# Substitutions in an antibody Fv against a DUF448 domain-containing protein

The target was a DUF448 domain-containing protein from Cellulomonadaceae.

Target sequence: MSTHVPIRSCVGCRTKDRRSALVRLVIDHRSDDHPVVTVDRSACAPGRGVWVHEHPRCLDRALTTRAFPRGLRTTRAVDLSQVTEWLHTIRR

Starting Fv, numbered sequentially along each chain: VH: QVQLVQSEAEVKKPGSSVKVSCKASGGTSNYALISWVRQAPGQGLEWMGGILPVFGATNYAQKFQGRVTITADKSTSTAYMELSSLRSEDTAVYYCARDGNRGYYYGYSGFAYWGQGTLVTVSS VL: DIQMTQSPSSLSASVGDRVTITCRASQSISEAPNWYQQKPGKAPKLLIYAASNLQSGVPSRFSGSGSGTDFTLTISSLQPEDFATYYCQQDYDSPTTFGQGTKVEIK

In silico complex, binder last:
Amino acid sequence: MSTHVPIRSCVGCRTKDRRSALVRLVIDHRSDDHPVVTVDRSACAPGRGVWVHEHPRCLDRALTTRAFPRGLRTTRAVDLSQVTEWLHTIRR
Amino acid sequence: QVQLVQSEAEVKKPGSSVKVSCKASGGTSNYALISWVRQAPGQGLEWMGGILPVFGATNYAQKFQGRVTITADKSTSTAYMELSSLRSEDTAVYYCARDGNRGYYYGYSGFAYWGQGTLVTVSS
Amino acid sequence: DIQMTQSPSSLSASVGDRVTITCRASQSISEAPNWYQQKPGKAPKLLIYAASNLQSGVPSRFSGSGSGTDFTLTISSLQPEDFATYYCQQDYDSPTTFGQGTKVEIK
């Protein structure tokens, strides 16, 4: 039985942290029009994901450097509308 | 056609502040990044920071952290860069620049649109 | 911060010449560099984004290539309007940084 704690890199600050300290973002492939980025709180959604601290500084860096589409390796521009709503709740 | 029009040149004394405006007209974007880039006489380009107005998300180069504030007024499509504690080495042309993203798209782009530049001269 | 180093800092060339400008990043930036042209008294103009993508309205004699740390802007046949200063930019990590510029002058 492994006791290793999963480690992931934050796409905002580019430092490693425990998976439990990060939020996963994934592409929802059910849209025919364009890729939609969704917040995967359970970390159970299938497919490639990226990880980010739920912290204003990390989120601002990720947004202003286009880290989400880059980290998700998408060949198309992405729809961030669901991420927008999530970020609104954080910036209170 | 996207156009970025900046405020007029300014002459400032050391220790004061300057606030440069950048008004966008033409095409729409929910996710366009507005950046500020300066160029001292005879020198290269230096990024100062940027803002995504829809989120109010900002990011600053560490060199300017604490002295620069970038804001946006979505109702007037205007971004602002304020630089405080001015020194003679802050004499430069200050550009605003916008990436090429349109609508809800948020993808790879460079700085596709640039303002005409605002000369800020700092002298005693 | 990721440093971008351009080479050469200046060059002289004739109309019709093939011109090559290189840009080296201090660490891997995948395919994140952009290229700009700037003429005296004017704002920079985007030529190439994401290493090799030609911006709309830019003549096809401009091309970009490279990956990782080493990138190249090529002008296949220099025209009179191409005498300018050229900048590379990494847009991979914050802060975004520019190379120091390469001045292309008429011989």
């Amino acid at each position: 039985m492994s006791t290793h704690v999963p480690i992931r890199s934050c796409v905002g600050c580019r430092t490693k942290d425990r998976r439990s300290a990060l939020v996963r973002l994934v592409i929802d492939h059910r849209s025919d029009d364009h890729p939609v980025v969704t917040v995967d709180r359970s970390a159970c959604a299938p497919g490639r994901g990226v990880w980010v601290h739920e912290h204003p500084r990390c989120l601002d860096r990720a947004l202003t450097t286009r880290a989400f589409p880059r980290g998700l390796r998408t060949t198309r521009a992405v729809d961030l509308s669901q991420v927008t709503e999530w970020l609104h709740t954080i910036r209170r | 056609q996207v156009q970025l029009v900046q405020s007029e040149a300014e002459v400032k004394k050391p220790g004061s502040s300057v606030k440069v405006s950048c008004k966008a007209s033409g095409g729409t974007s929910n996710y366009a990044l507005i950046s500020w880039v300066r160029q001292a006489p005879g020198q290269g380009l230096e990024w100062m920071g940027g803002i995504l107005p829809v989120f109010g998300a900002t990011n600053y180069a560490q060199k300017f952290q604490g002295r620069v504030t970038i804001t946006a007024d979505k109702s007037t499509s205007t971004a602002y860069m304020e630089l405080s504690s001015l020194r003679s080495e802050d004499t430069a042309v200050y550009y605003c620049a916008r990436d090429g993203n349109r609508g809800y798209y948020y993808g790879y782009s460079g700085f596709a649109y640039w303002g005409q530049g605002t000369l800020v001269t700092v002298s005693s | 911060d990721i440093q971008m180093t351009q080479s050469p800092s200046s060059l002289s060339a004739s109309v019709g010449d093939r011109v090559t400008i290189t840009c080296r990043a201090s660490q891997s930036i995948s395919e994140a560099p952009n290229w700009y042209q700037q003429k005296p008294g004017k704002a920079p103009k985007l030529l190439i984004y994401a290493a090799s993508n030609l911006q709309s309205g830019v003549p096809s004699r401009f091309s970009g290539s490279g990956s990782g740390t080493d990138f190249t802007l090529t002008i296949s046949s220099l025209q009179p309007e191409d005498f300018a200063t050229y900048y590379c930019q990494q847009d991979y990590d914050s802060p975004t940084t520019f190379g120091q510029g390469t001045k292309v002058e008429i011989k």

All structures and binding effects were computed predictions, and experiments might show otherwise.

## 1. VH p.Asp99Lys

Asp99 in CDR-H3 formed a salt bridge with target Arg66. The lysine candidate's predicted grip was far looser than before. No reliable pose emerged, but reversing the charge probably turned attraction into repulsion. The starting Fv remained the working design.

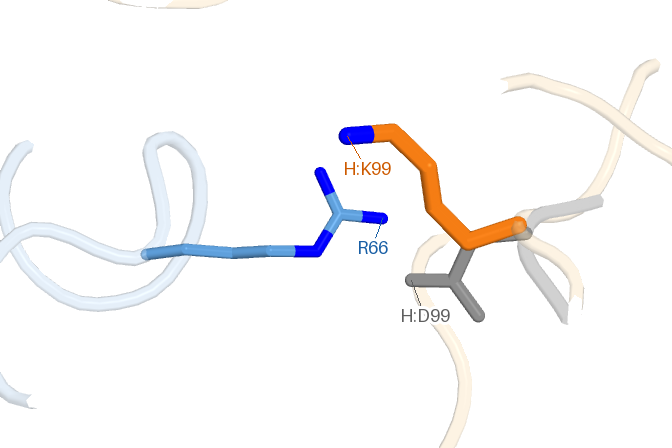
VH p.Asp99Lys overlaid on the earlier pose beside target Arg66, with the old side chain gray, the new one orange and the target blue. The close-ups each come from a single predicted structure, whose polar contacts are dashed; some don't hold up in repeat predictions, and the text doesn't count them.

## 2. VH p.Leu52Phe and VL p.Ser94Thr

VH Leu52 in CDR-H2 lay against target Leu63 and Thr64, while the backbone of VL Ser94 in CDR-L3 hydrogen-bonded to target Arg61. Together, the substitutions left predicted binding about unchanged and were dropped. Phe52 touched only Leu63, and Thr94 rested against Arg61 without the bond. A new contact between VH Tyr108 and target Thr75 may have offset these losses.

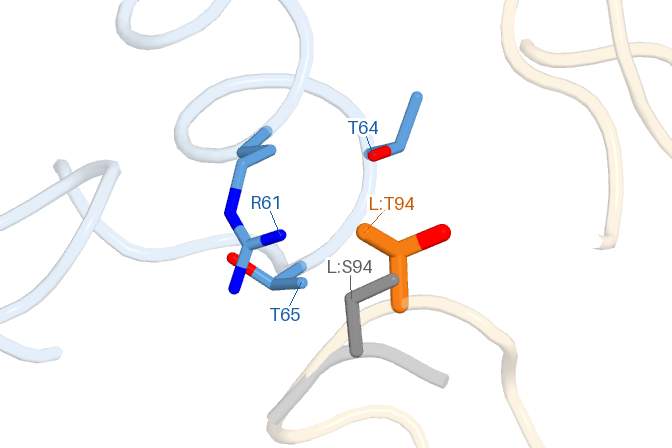
VL p.Ser94Thr with target Arg61, Thr64 and Thr65.

## 3. VH p.Phe55Asn

Phe55 in CDR-H2 covered target Leu63, Thr84 and Leu87. Asparagine left the modelled hold looser than the working design's and was not kept. The pose was uncertain, but a short polar amide probably suited this largely hydrophobic patch poorly.

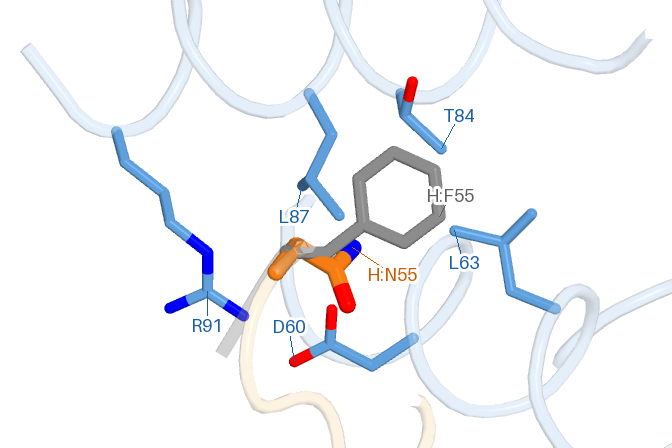
VH p.Phe55Asn with target Leu63, Thr84 and Leu87.

## 4. VH p.Gly56Pro

Gly56 in CDR-H2 only grazed target Arg91. With proline there, the target was predicted to be bound better, and this candidate became the working design. The Pro56 backbone hydrogen-bonded to Arg91. Proline restricts backbone motion and may have held the loop in a shape suited to that bond.

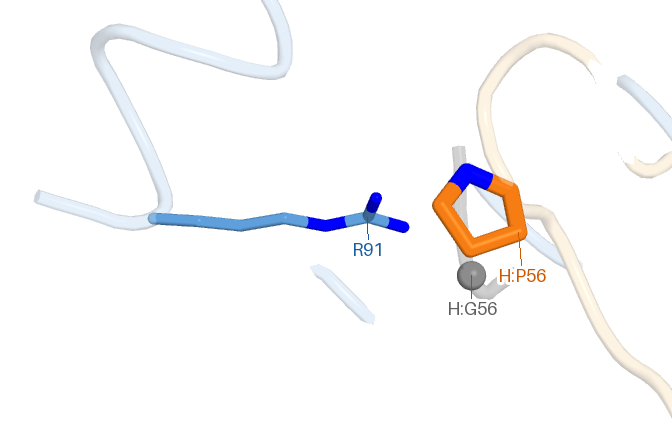
VH p.Gly56Pro with target Arg91.

## 5. VH p.Ala57Phe

Ala57 in CDR-H2 sat against target Asp60 and Leu63. Grafting phenylalanine onto the working design greatly loosened its predicted grip, and the candidate was discarded. The ring met Asp60 and Thr64 but not Leu63, and VH Asn59 lost its hydrogen bond to target Thr64. The site seemed too cramped for the added bulk.

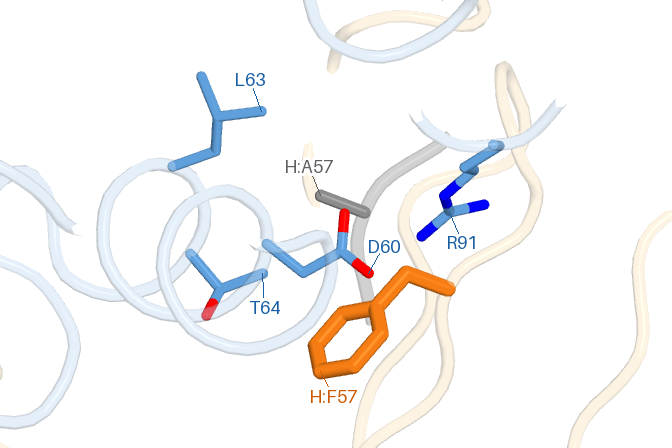
VH p.Ala57Phe with target Asp60, Leu63 and Thr64.

## 6. VH p.Tyr108Phe and VL p.Thr96Phe

VH Tyr108 in CDR-H3 touched and hydrogen-bonded to target Arg70, whereas VL Thr96 in CDR-L3 had no lasting target contact. This candidate's predicted grip was tighter, and both substitutions were carried forward. Phe108 lay against target Arg66 and Arg70, and Phe96 reached target Thr65. Added nonpolar contact may have outweighed the lost bond, although neither substitution could be credited alone.

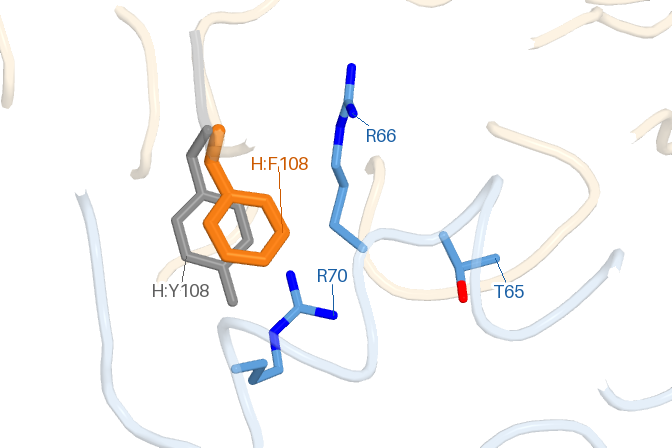
VH p.Tyr108Phe with target Thr65, Arg66 and Arg70.

## 7. VH p.Ala57Asn

Ala57 still adjoined target Asp60 and Leu63. Asparagine sharply weakened predicted binding, so alanine stayed. The new residue hydrogen-bonded to target Thr64 and the Asp60 backbone but left Leu63, and VH Leu52 parted from Thr64. As with phenylalanine, a larger side chain apparently disturbed a close fit, and the new bonds did not repay the cost.

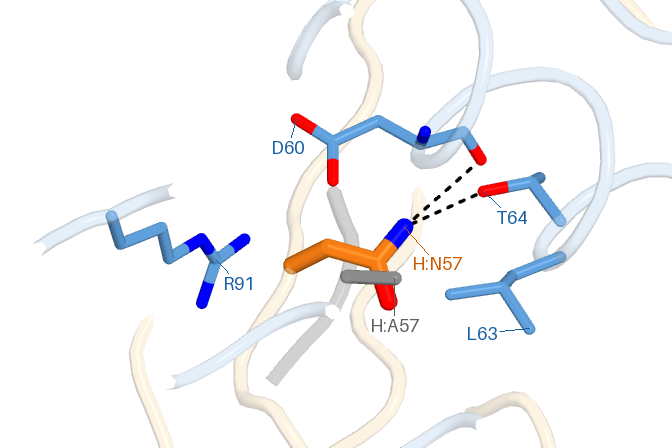
VH p.Ala57Asn with target Asp60, Leu63 and Thr64.

## 8. VH p.Phe55Met

Phe55 now contacted target Leu63, Leu80, Thr84 and Leu87, and its backbone hydrogen-bonded to His88 and Arg91. Methionine left the modelled hold much as it was and was not adopted. It retained only the Leu63, Thr84 and Leu87 contacts, suggesting that a flexible hydrophobic chain could stand in for the ring.

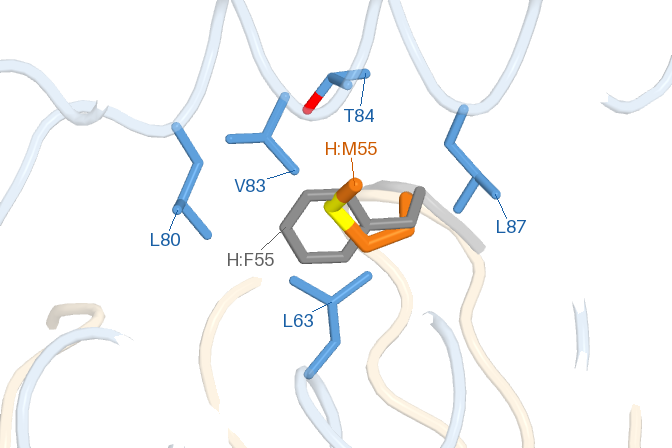
VH p.Phe55Met with target Leu63, Leu80, Thr84 and Leu87.

## 9. VL p.Tyr92Asp

Tyr92 in CDR-L3 lay against target Arg14 and Arg70 and hydrogen-bonded to both. After the substitution, the target was expected to be bound about as well as by the working design, which was retained. Asp92 kept a backbone bond to Arg14 and added a salt bridge with it, while VL Asp91 paired with target Arg66. Charge attraction may have compensated for the lost ring.

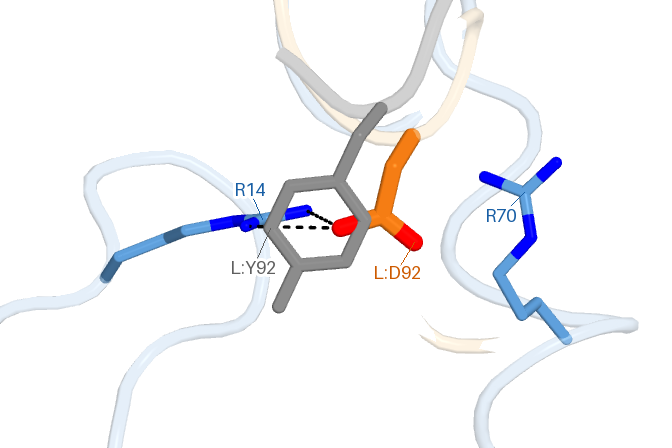
VL p.Tyr92Asp with target Arg14 and Arg70.

## 10. VH p.Asn59Arg and VH p.Tyr105Gln

Asn59 in CDR-H2 hydrogen-bonded to target Thr64, and Tyr105 in CDR-H3 touched target Arg76 and Ala77. Introducing both substitutions left the predicted grip essentially unchanged, and neither was kept. Arg59 stretched along target Asp60, Arg61 and Thr64, close to the like charges of Arg57 and Arg61, while Gln105 retained only Ala77. Wider contact by the arginine possibly balanced the repulsion and the lost bond.

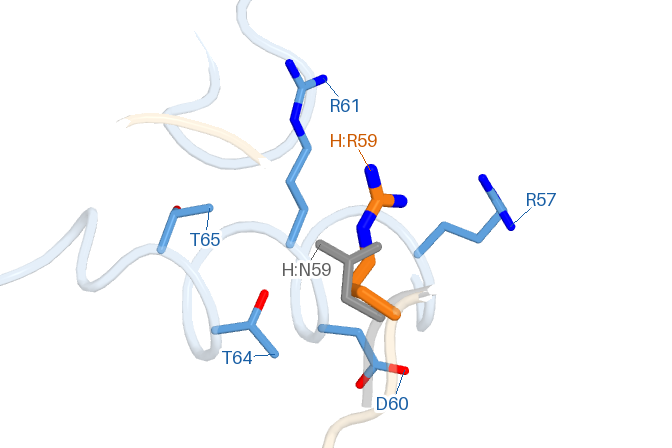
VH p.Asn59Arg with target Arg57, Asp60, Arg61 and Thr64.

## 11. VH p.Phe108Leu

Phe108 rested on target Arg66 and Arg70. The leucine candidate's modelled grip was neither appreciably tighter nor looser, so phenylalanine stayed. Leucine met the same arginines, implying that this contact did not require an aromatic ring.

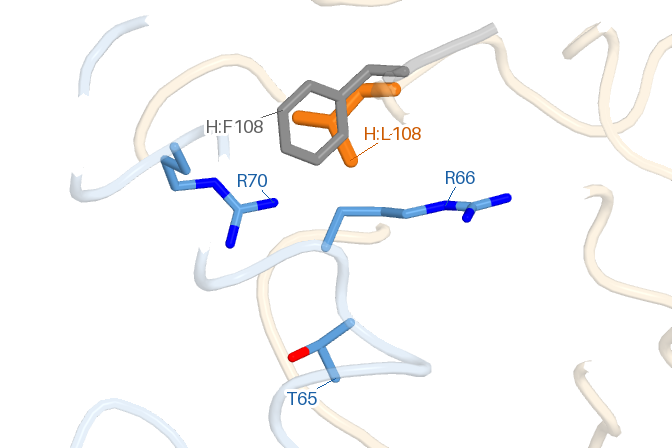
VH p.Phe108Leu with target Thr65, Arg66 and Arg70.

## 12. VH p.Leu33Gly and VH p.Tyr104Arg

Leu33 in CDR-H1 touched target Thr64, while Tyr104 in CDR-H3 met target His34 and shared a backbone hydrogen bond with Val78. The pair left predicted binding roughly unchanged and was set aside. Gly33 made no persistent contact, and Arg104 merely brushed target Val78 and Asp79. VH Tyr106 took over the Val78 bond, so loop rearrangement may have absorbed the losses.

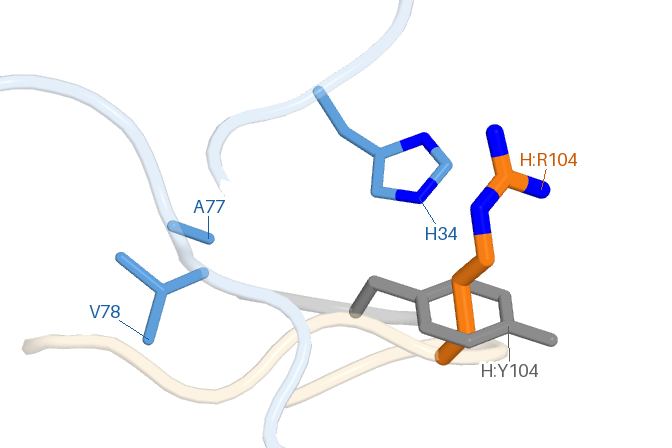
VH p.Tyr104Arg with target His34, Ala77 and Val78.

## 13. VH p.Asn59Lys

Asn59 lay against target Thr64 and hydrogen-bonded to it. Lysine left the predicted hold far looser and was rejected. It scarcely reached Thr64, while VH Leu33 lost that residue and VH Ala57 lost target Leu63. Charge alone was an unlikely cause, since arginine had been tolerated alongside VH p.Tyr105Gln. Lysine perhaps gave up the bond without supplying arginine's broader contacts.

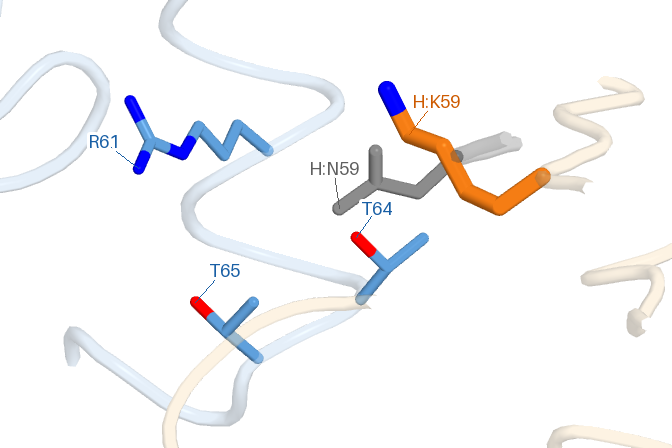
VH p.Asn59Lys with target Arg61, Thr64 and Thr65.

## 14. VL p.Tyr92Gln

Tyr92 engaged target Arg14 and Arg70 through close contact and hydrogen bonds. With glutamine, the target was predicted to be bound about equally well, and the working design stood. Gln92 only skimmed target Arg14, Thr65 and Arg70. The contacts did not explain this tolerance.

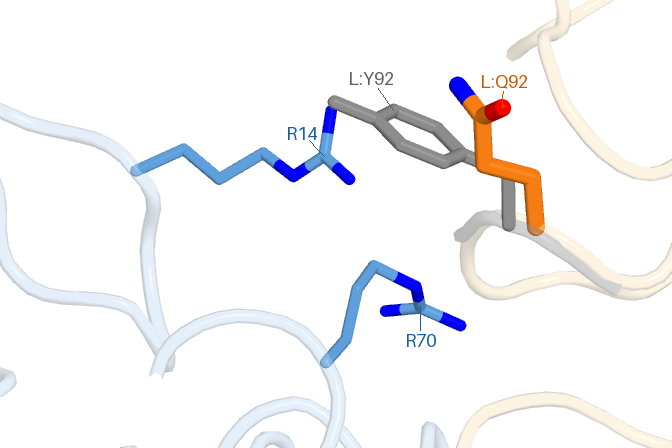
VL p.Tyr92Gln with target Arg14 and Arg70.

## 15. VH p.Phe55Tyr

Phe55 occupied the patch formed by target Leu63, Leu80, Thr84 and Leu87. Placing tyrosine in the working design left its computed grip about the same, and phenylalanine was retained. Tyr55 kept Leu63 and Leu87, while VH Val54 picked up target Thr84 and His88. Covering those leucines, as methionine also had, appeared to be what mattered.

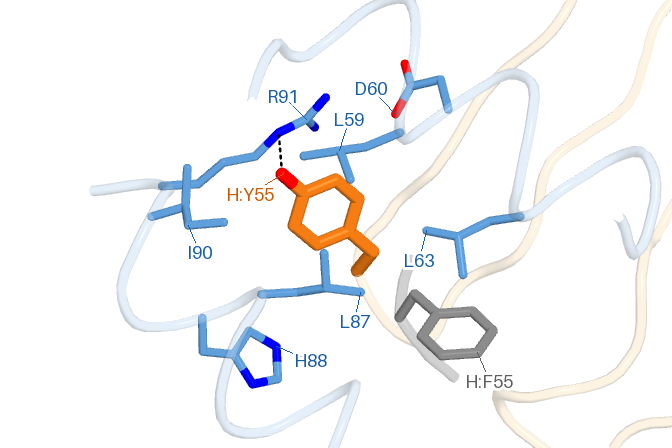
VH p.Phe55Tyr with target Leu63, Leu87, His88 and Arg91.

## 16. VH p.Ser109Leu

Ser109 in CDR-H3 had no stable target contact in the working design. The leucine candidate's predicted grip was tighter, and the substitution was kept. Leu109 settled against target Thr65 and Arg66. The loop also shifted, bringing VH Tyr105 against target Leu63 with a hydrogen bond to its backbone. The gain could have come from newly buried nonpolar surface, the shift, or both.

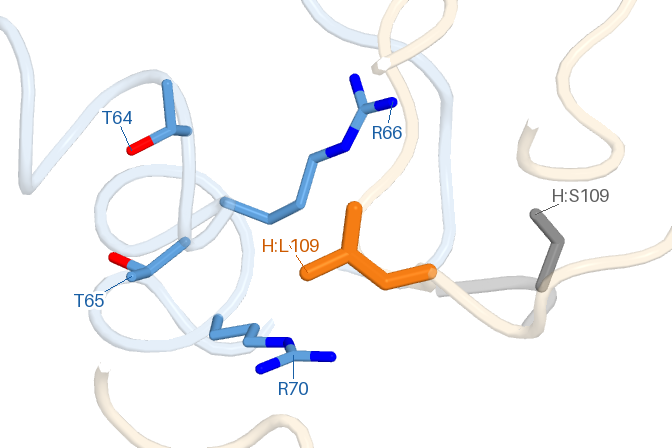
VH p.Ser109Leu with target Thr64, Thr65, Arg66 and Arg70, the earlier binder overlaid on the new pose.

## The resulting design

Candidate 16 was the best overall, with predicted binding far better than that of the starting Fv. It carried VH p.Gly56Pro, VH p.Tyr108Phe, VH p.Ser109Leu and VL p.Thr96Phe, and its interface was modelled with confidence.

Final sequence: VH: QVQLVQSEAEVKKPGSSVKVSCKASGGTSNYALISWVRQAPGQGLEWMGGILPVFPATNYAQKFQGRVTITADKSTSTAYMELSSLRSEDTAVYYCARDGNRGYYYGFLGFAYWGQGTLVTVSS VL: DIQMTQSPSSLSASVGDRVTITCRASQSISEAPNWYQQKPGKAPKLLIYAASNLQSGVPSRFSGSGSGTDFTLTISSLQPEDFATYYCQQDYDSPFTFGQGTKVEIK

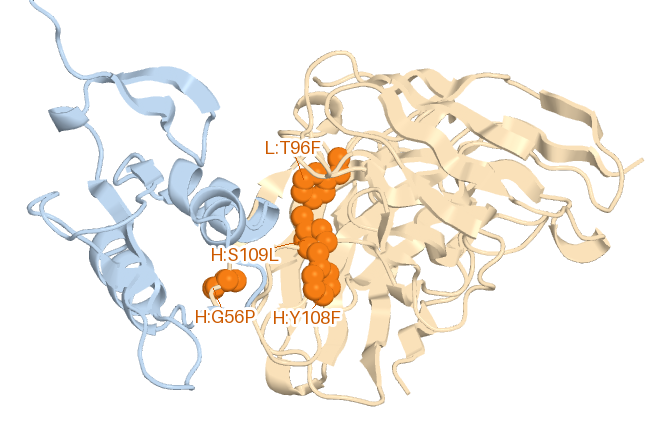
The whole final complex, with the target pale blue, the binder pale orange and the side chains that differ from the start as orange spheres.

## What the predictions favored

The predictions favored acidic residues facing the target's arginines. VH Asp99 paired with Arg66, while VL Asp91 and Asp93, neither of them varied, paired with Arg70 and Arg61. Nonpolar bulk was favored around target Thr65 and Arg66, supplied by VH Leu109 and by VL Phe96, which was introduced jointly with VH Phe108. Leucine served about as well at VH 108.

In CDR-H2, the predictions favored a large, mostly hydrophobic side chain at VH 55 over target Leu63 and Leu87, proline at VH 56 beside Arg91, a small alanine at VH 57 against Asp60 and Leu63, and a residue at VH 59 that kept hold of Thr64, as asparagine did. VL 92 was permissive, accepting aspartate or glutamine.

The choices to avoid, all predicted to weaken binding, were lysine at VH 99 or 59, asparagine at VH 55, and larger side chains at VH 57, even one that added hydrogen bonds.